# Varying a nanobody against a TIGR03792 family protein

The target is a TIGR03792 family protein from Cyanobacteriota.

Target sequence: MVIEWLTFEMAPEHRERFIQADTEIWTAALSQYSGFVSKEIWIDPARENQVTAVIRWSTREAWKSIPGDALEPVAQRFNQALEFDYEMVESREFQVRRFPTTT

Starting nanobody, numbered sequentially: QWQLVESGGGLVQAGGSLRLSCTASGFTFSNYNMGWYRQTAGNEREWVAWIWSAGSTRYADSVKGRFTISRDNAKNTVYLQMNSLKPEDTAVYYCAAGEFYYPGVAAADYWGQGTPVTVSS

The two are predicted to dock like this:
């Protein structure tokens, strides 16, 4: 399992609209791929201008094999839906070494 | 080896125009999204404009309506047409390439060396 960890910045008043558009457009599109496991949105309470997306992929190959011509239209819809500045300020990738035990 | 080489920077008076060029080599240019970034002394590099491989564009609010990004895949070149320049546009401008579908400083996998632009009042 691989974690894609992305942090975005925008004006604090746009944060909820960013999260809504991400759910409706990006998460909806990515959830159709068999490699997509889950996605969470994290908020740092001390940083009102930031949103973190945490995406779980079954394998790096399943994640990286999604064609660019499938993702570019999703990016266009997402960016057309937002009428404000935002940018991706951090991108990280993690491999899950040990899974939590849940019952 | 990949390479991005910027050109076209220089000194210009406020209200003037410049066109920056960036020529790419060592990777399949048509598969990459391209962008322009700028950096002033003592500050972090900021995103200016982004163009996806299919030609869609997005701009930072500070340059919208004044700057135009374009690409020529046959020449492996991305351009930034900068009009109505202001003293606050003074910076080192960097060309960047990446596969991420979001604009921003973290979107770039490859960076150029930078071309300085000075806008005098």
């Amino acid at each position: 399992m691989v974690i894609e960890w992305l942090t975005f910045e925008m004006a604090p008043e746009h944060r909820e609209r960013f999260i809504q558009a991400d759910t409706e457009i990006w998460t909806a599109a990515l959830s159709q791929y068999s490699g997509f496991v889950s996605k969470e949105i994290w908020i740092d309470p001390a940083r009102e201008n930031q949103v973190t997306a945490v995406i779980r992929w079954s394998t790096r190959e399943a994640w990286k094999s999604i064609p660019g011509d499938a993702l570019e239209p999703v990016a266009q819809r997402f960016n057309q839906a937002l009428e404000f500045d935002y940018e991706m300020v951090e991108s990280r990738e993690f491999q899950v070494r040990r899974f939590p035990t849940t019952t | 080896q990949w390479q991005l080489v910027e050109s076209g920077g220089g000194l210009v008076q406020a209200g003037g125009s410049l066109r920056l060029s960036c020529t790419a080599s060592g990777f399949t240019f048509s598969n990459y999204n391209m962008g322009w970034y700028r950096q002033t002394a003592g500050n972090e590099r900021e995103w200016v404009a982004w163009i996806w491989s299919a030609g869609s564009t997005r701009y930072a609010d500070s340059v919208k309506g004044r700057f135009t990004i374009s690409r020529d895949n046959a020449k492996n070149t991305v351009y930034l047409q900068m009009n109505s320049l202001k003293p606050e546009d003074t910076a080192v401008y960097y060309c960047a390439a990446g596969e991420f579908y979001y604009p921003g400083v973290a979107a770039a996998d490859y960076w150029g060396q930078g071309t300085p632009v000075t806008v005098s009042s």

All structures and outcomes here are computed predictions, with nothing measured in a lab.

## Y101W+P103V+V105L

With Y101W+P103V+V105L in the binder's CDR3, predicted affinity increases relative to the starting design. Trp101 keeps the tyrosine's contacts with target Trp26, Leu71, Glu72 and Ala75, reaches Gly68 and adds a backbone hydrogen bond to Asn79. Val103 preserves the proline's contacts, while Leu105 lets go of target Met88 and Val89. The larger ring at 101 plausibly drives the gain, though it is not tested alone. All three substitutions carry forward.

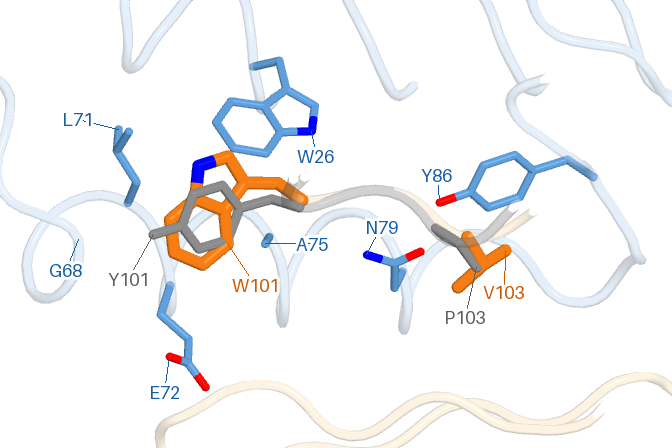
Y101W and P103V near target Trp26, Gly68, Asn79 and Tyr86, with old side chains gray, new ones orange and target residues blue. Throughout, dashed lines are the polar contacts of just the one model drawn; the text goes by what most predictions agree on, which may be fewer bonds.

## A54N+R58M+V103M

Against the target, A54N+R58M+V103M makes for a far worse predicted binder than the best design so far, with no reliable placement. In CDR2, Arg58 had hydrogen-bonded to the backbone of target Asn79, Leu82 and Phe84, which a methionine side chain cannot do. That is a likely cost, although the other substitutions may contribute.

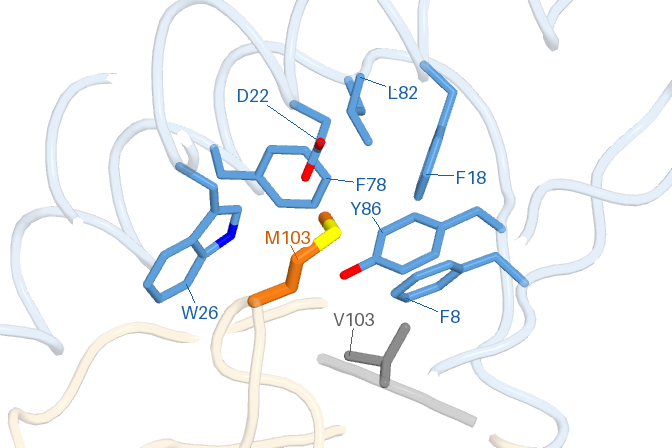
V103M, overlaid on the earlier pose, near target Phe8, Trp26, Phe78 and Tyr86.

## A54L+V103I

The A54L+V103I design is predicted to bind much more weakly than the best design so far. Leu54 adds contact with target Asp69, while Ile103 trades packing against target Tyr86 for a backbone hydrogen bond. Binder Arg58 also leaves that tyrosine, and binder Asp61 and Trp101 lose backbone hydrogen bonds, suggesting that the added bulk unsettles the wider interface.

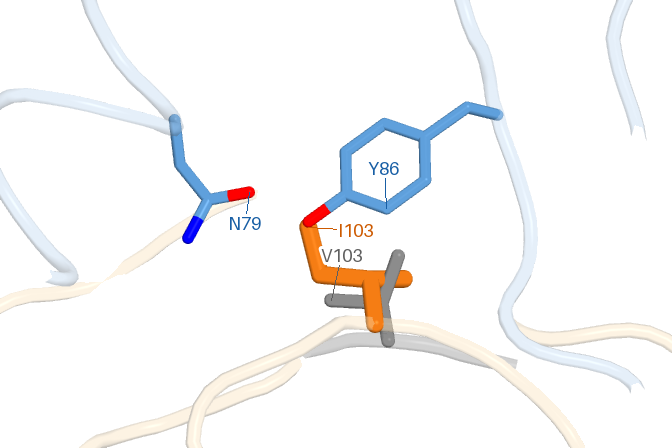
V103I beside target Asn79 and Tyr86.

## A54R+A106V

Modelled engagement of the target by the A54R+A106V variant wanes sharply, leaving no trustworthy bound structure. Binder Ala106 had rested against target Met88, Val89 and Glu90, pairing its backbone with that of Met88. A branched valine may crowd this close approach to the strand, but its effect cannot be separated from the arginine's.

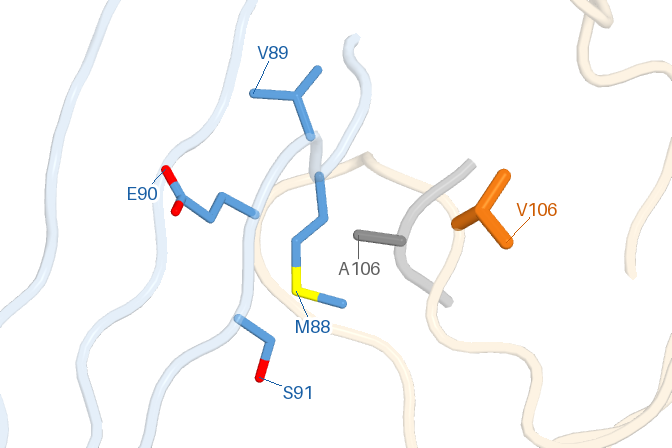
A106V, overlaid on the earlier pose, along target Met88 to Ser91.

## W101Y+Y102F

The thing to know about W101Y+Y102F is that it greatly weakens the predicted interaction. Tyr101 no longer reaches target Gly68, while Phe102 retains the largely hydrophobic target neighbours Leu6, Phe8, Trp26, Phe78, Tyr86 and Met88. The smaller ring at 101 or the missing hydroxyl at 102 may matter, but the contacts do not explain so large a drop.

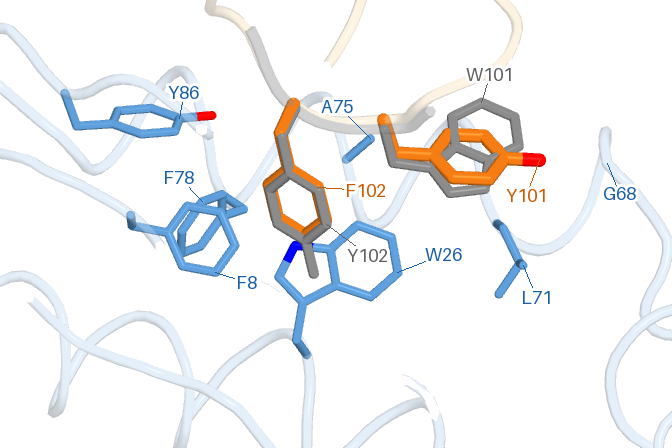
W101Y and Y102F among target Phe8, Trp26, Gly68 and Phe78.

## W101Y+G104R

The W101Y+G104R form of the binder is expected to grip the target far less tightly, and its position becomes uncertain. Binder Gly104 had only grazed target Glu87 and Met88. Glycine may permit a loop shape that arginine disfavours, and shrinking binder Trp101 could add to the cost.

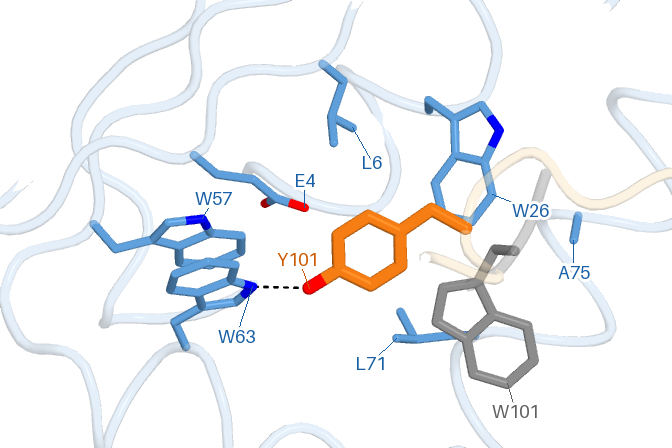
W101Y with target Leu6, Trp26, Trp57 and Trp63.

## S56Q+R58F+F100Y

With S56Q+R58F+F100Y on the binder, computed affinity falls far below that of the best design so far, and no dependable complex emerges. Previously, Ser56 lay against target Gln76, and Phe100 against target Met88 and Ser91. Either contact could suffer, but the clearest chemical loss is at 58, where phenylalanine cannot replace arginine's hydrogen bonds.

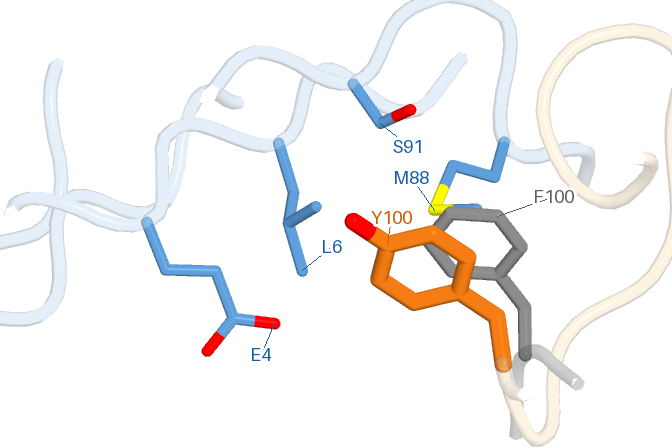
F100Y with target Glu4, Leu6, Met88 and Ser91.

## W52K+R58Q

W52K+R58Q makes for a much poorer predicted binder, whose docking is unresolved. Both original CDR2 side chains had leaned on target Asn79. Lysine lacks tryptophan's broad face and glutamine lacks arginine's reach, so the pair probably removes support around the end of that target helix.

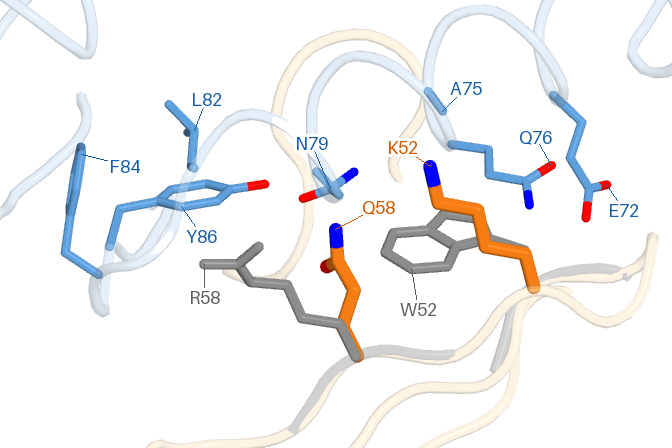
W52K and R58Q, overlaid on the earlier pose, near target Glu72, Asn79 and Phe84.

## S53R+L105R

The S53R+L105R design is predicted to bind more strongly than the best design so far. In CDR2, Arg53 replaces serine's hydrogen bond to target Glu72 with salt bridges to Asp69 and Glu72, and touches Gly68. In CDR3, Arg105 forms a salt bridge with target Glu9 and restores the backbone pairing with Met88 and packing against Val89. Both put positive charge beside acidic target residues, a likely reason for the gain, and both carry forward.

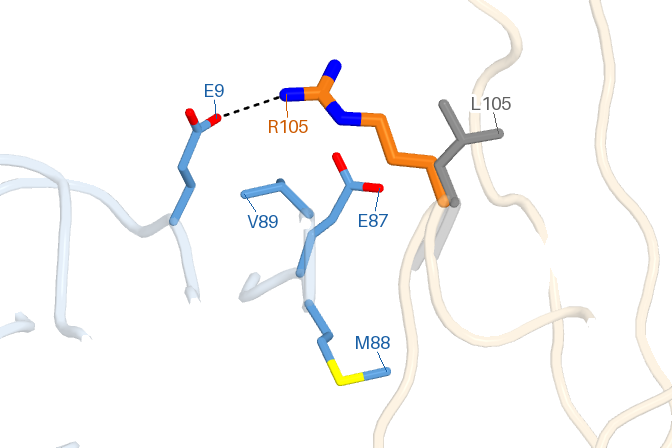
L105R beside target Glu9, Glu87, Met88 and Val89.

## G55S+R58E

Engagement by the G55S+R58E variant wanes in the prediction. Ser55, like the glycine, only brushes target Glu72. Glu58 still touches target Asn79 but loses the hydrogen bonds to the target backbone, as expected of a carboxylate that cannot donate them. Neighbouring CDR2 contacts rearrange, and binder Arg53 loses its salt bridge to target Glu72.

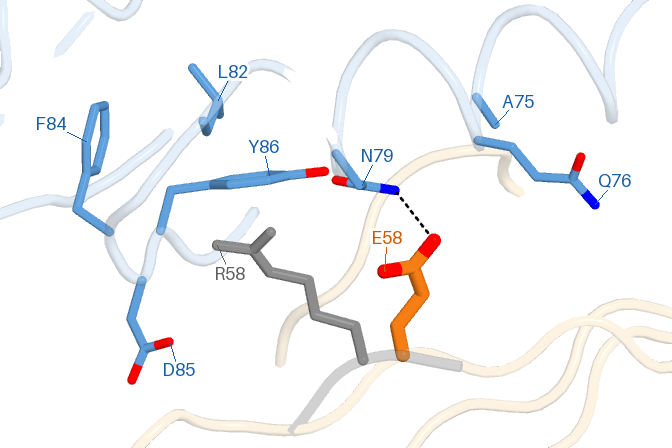
R58E near target Asn79, Leu82, Phe84 and Tyr86.

## V103H+R105L

What matters about V103H+R105L is that it severely weakens the modelled interaction, leaving no convincing binding geometry. Leu105 cannot keep the salt bridge to target Glu9, yet an earlier design docks with leucine there. Suspicion therefore falls more on His103, larger and more polar than the valine that sat against target Tyr86.

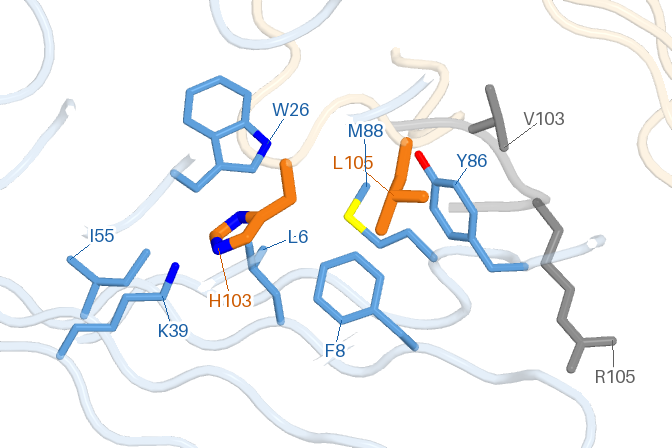
V103H and R105L, overlaid on the earlier pose, with target Phe8, Trp26, Tyr86 and Met88.

## A54L+F100G

The A54L+F100G form is predicted to grip the target more tightly than the best design so far. Leu54 keeps alanine's contacts with target Glu72, while Gly100 gives up the packing against target Met88 and Ser91. Binder Arg53 leaves target Gly68, and binder Tyr102 gains a hydrogen bond to target Trp26, perhaps because glycine lets CDR3 settle differently.

Both substitutions carry forward. A54L also appears in the much weaker design with V103I, a reminder that a combined result is no verdict on each member.

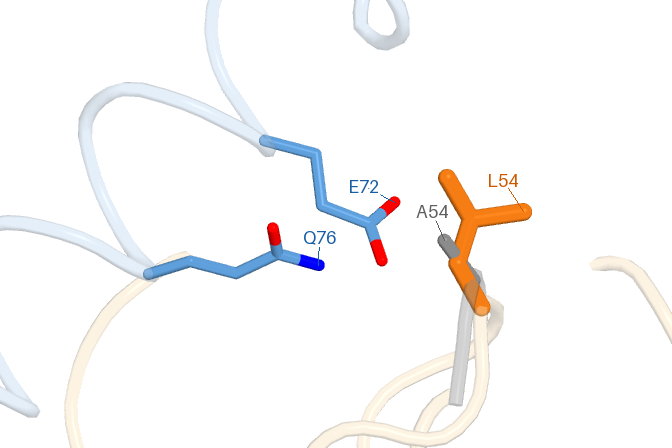
A54L beside target Glu72 and Gln76.

## W52S+Y102L+V103H

With W52S+Y102L+V103H, predicted affinity drops steeply relative to the best design so far, and the binder cannot be placed reliably. The design removes the binder's rings from target Asn79 and from the hydrophobic patch around target Trp26, while again putting histidine at 103. Lost packing is a reasonable explanation, though each substitution's share is unknown.

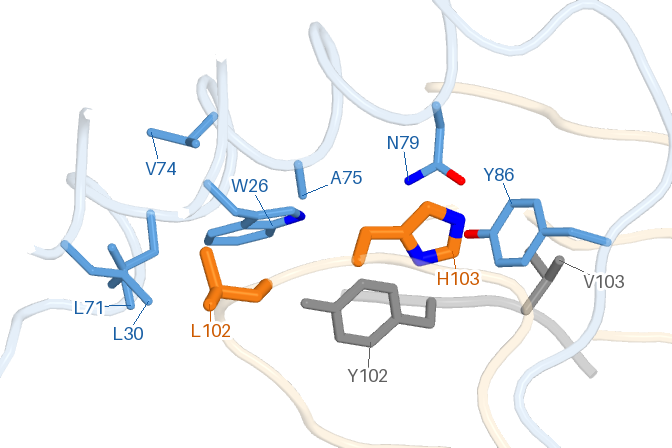
Y102L and V103H, overlaid on the earlier pose, near target Trp26, Leu71 and Tyr86.

## R58G+R105K

Against the target, R58G+R105K makes for a worse predicted binder. Gly58 has no lasting contact in place of arginine's network. Lys105 keeps a backbone hydrogen bond to target Glu87 but loses the salt bridges to Glu9 and Glu87, along with the Met88 and Val89 contacts. Positive charge alone apparently does not reproduce arginine's fit, although the loss at 58 may also shift the binder.

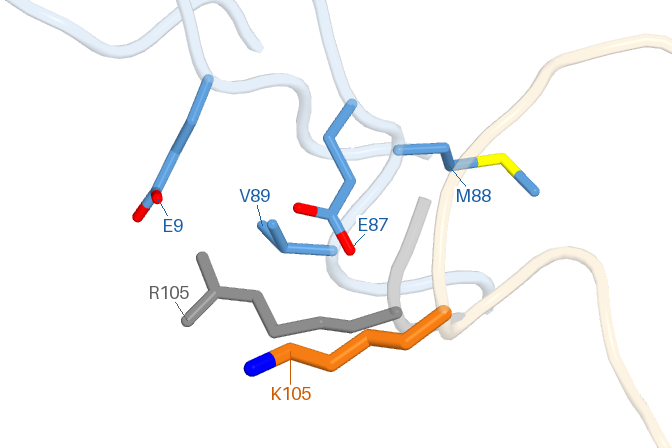
R105K beside target Glu9, Glu87, Met88 and Val89.

## W101N+G104L

The W101N+G104L design is computed to bind far more weakly than the best design so far, with no clear bound arrangement. Asparagine is too small to cover the target surface from Trp26 to Ala75 as tryptophan does. Leucine at 104 may also crowd or strain the loop, as suggested for arginine there.

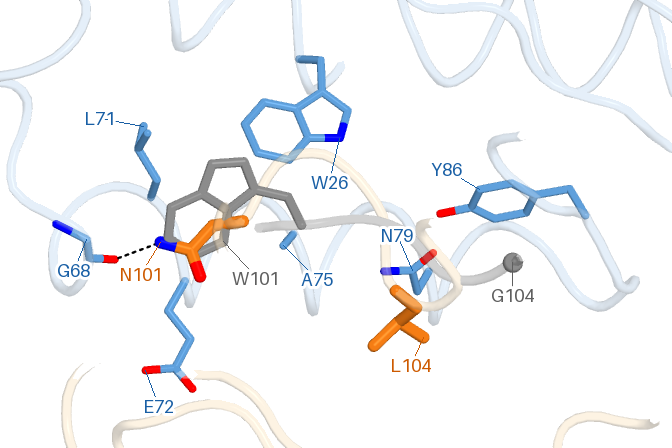
W101N and G104L with target Trp26, Leu71, Ala75 and Tyr86.

## V103Y+R105F

Predicted engagement by the V103Y+R105F variant falls away sharply, and its contacts cannot be read with confidence. Tyrosine may be too bulky for valine's place beside target Tyr86, and phenylalanine offers no charge to pair with target Glu9 and Glu87.

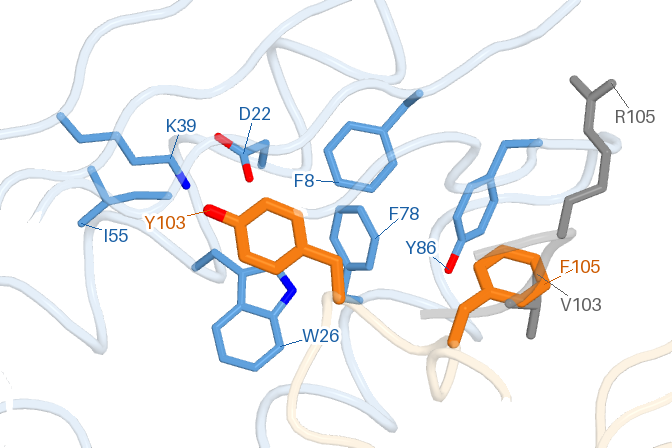
V103Y and R105F, overlaid on the earlier pose, with target Phe8, Trp26, Phe78 and Tyr86.

## W52Q+W101Y+V103E

The point about W52Q+W101Y+V103E is that it greatly weakens the predicted interaction, yielding no credible complex. Both binder tryptophans give way to smaller side chains, probably reducing packing against the target's helices. Glu103 also brings negative charge toward an already acidic stretch of the target.

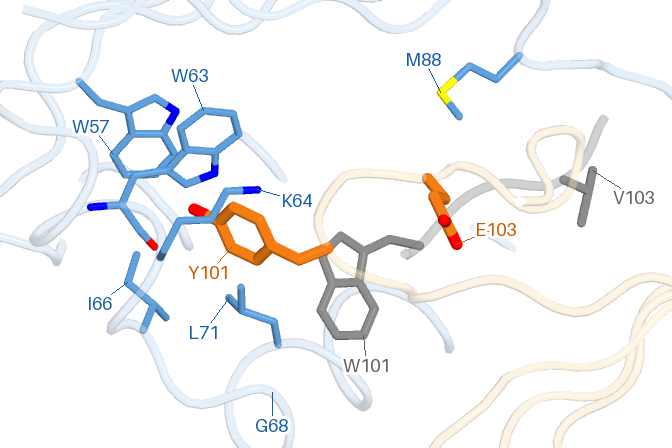
W101Y and V103E, overlaid on the earlier pose, with target Trp57, Trp63, Leu71 and Met88.

## What this target wants from a binder

The best design overall comes from the A54L+F100G step. It differs from the start by S53R+A54L+F100G+Y101W+P103V+V105R and is predicted to bind far better, with a confidently modelled interface.

Final sequence: QWQLVESGGGLVQAGGSLRLSCTASGFTFSNYNMGWYRQTAGNEREWVAWIWRLGSTRYADSVKGRFTISRDNAKNTVYLQMNSLKPEDTAVYYCAAGEGWYVGRAAADYWGQGTPVTVSS

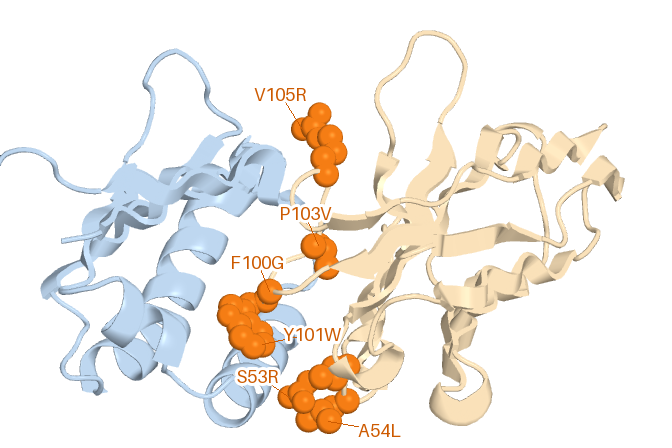
The final complex, with the target pale blue, the binder pale orange and side chains that differ from the start as orange spheres.

The predictions favor large aromatics at the centre of CDR3: Trp101 against the target's helices, and Tyr102 in the hydrophobic patch, hydrogen-bonded to target Trp26. Next to them, they favor compact Val103, Gly104 and Ala106, in a stretch where binder positions 103, 105 and 106 pair with the backbone of target Met88.

Around this core, they favor arginines. Arg53 meets target Asp69 and Glu72, Arg105 meets target Glu9 and Glu87, and Arg58 donates hydrogen bonds to the target backbone at Asn79, Leu82 and Phe84. Binder Trp52 adds packing against target Asn79. Leucine is accommodated at 54, and position 100 needs no side chain in this setting.

The predictions argue against replacing binder Trp52, Arg58, Trp101, Tyr102 or Gly104, and against going larger than valine at 103. Every design doing so has weaker predicted binding, but each carries several substitutions, so these preferences remain inferences from recurring patterns.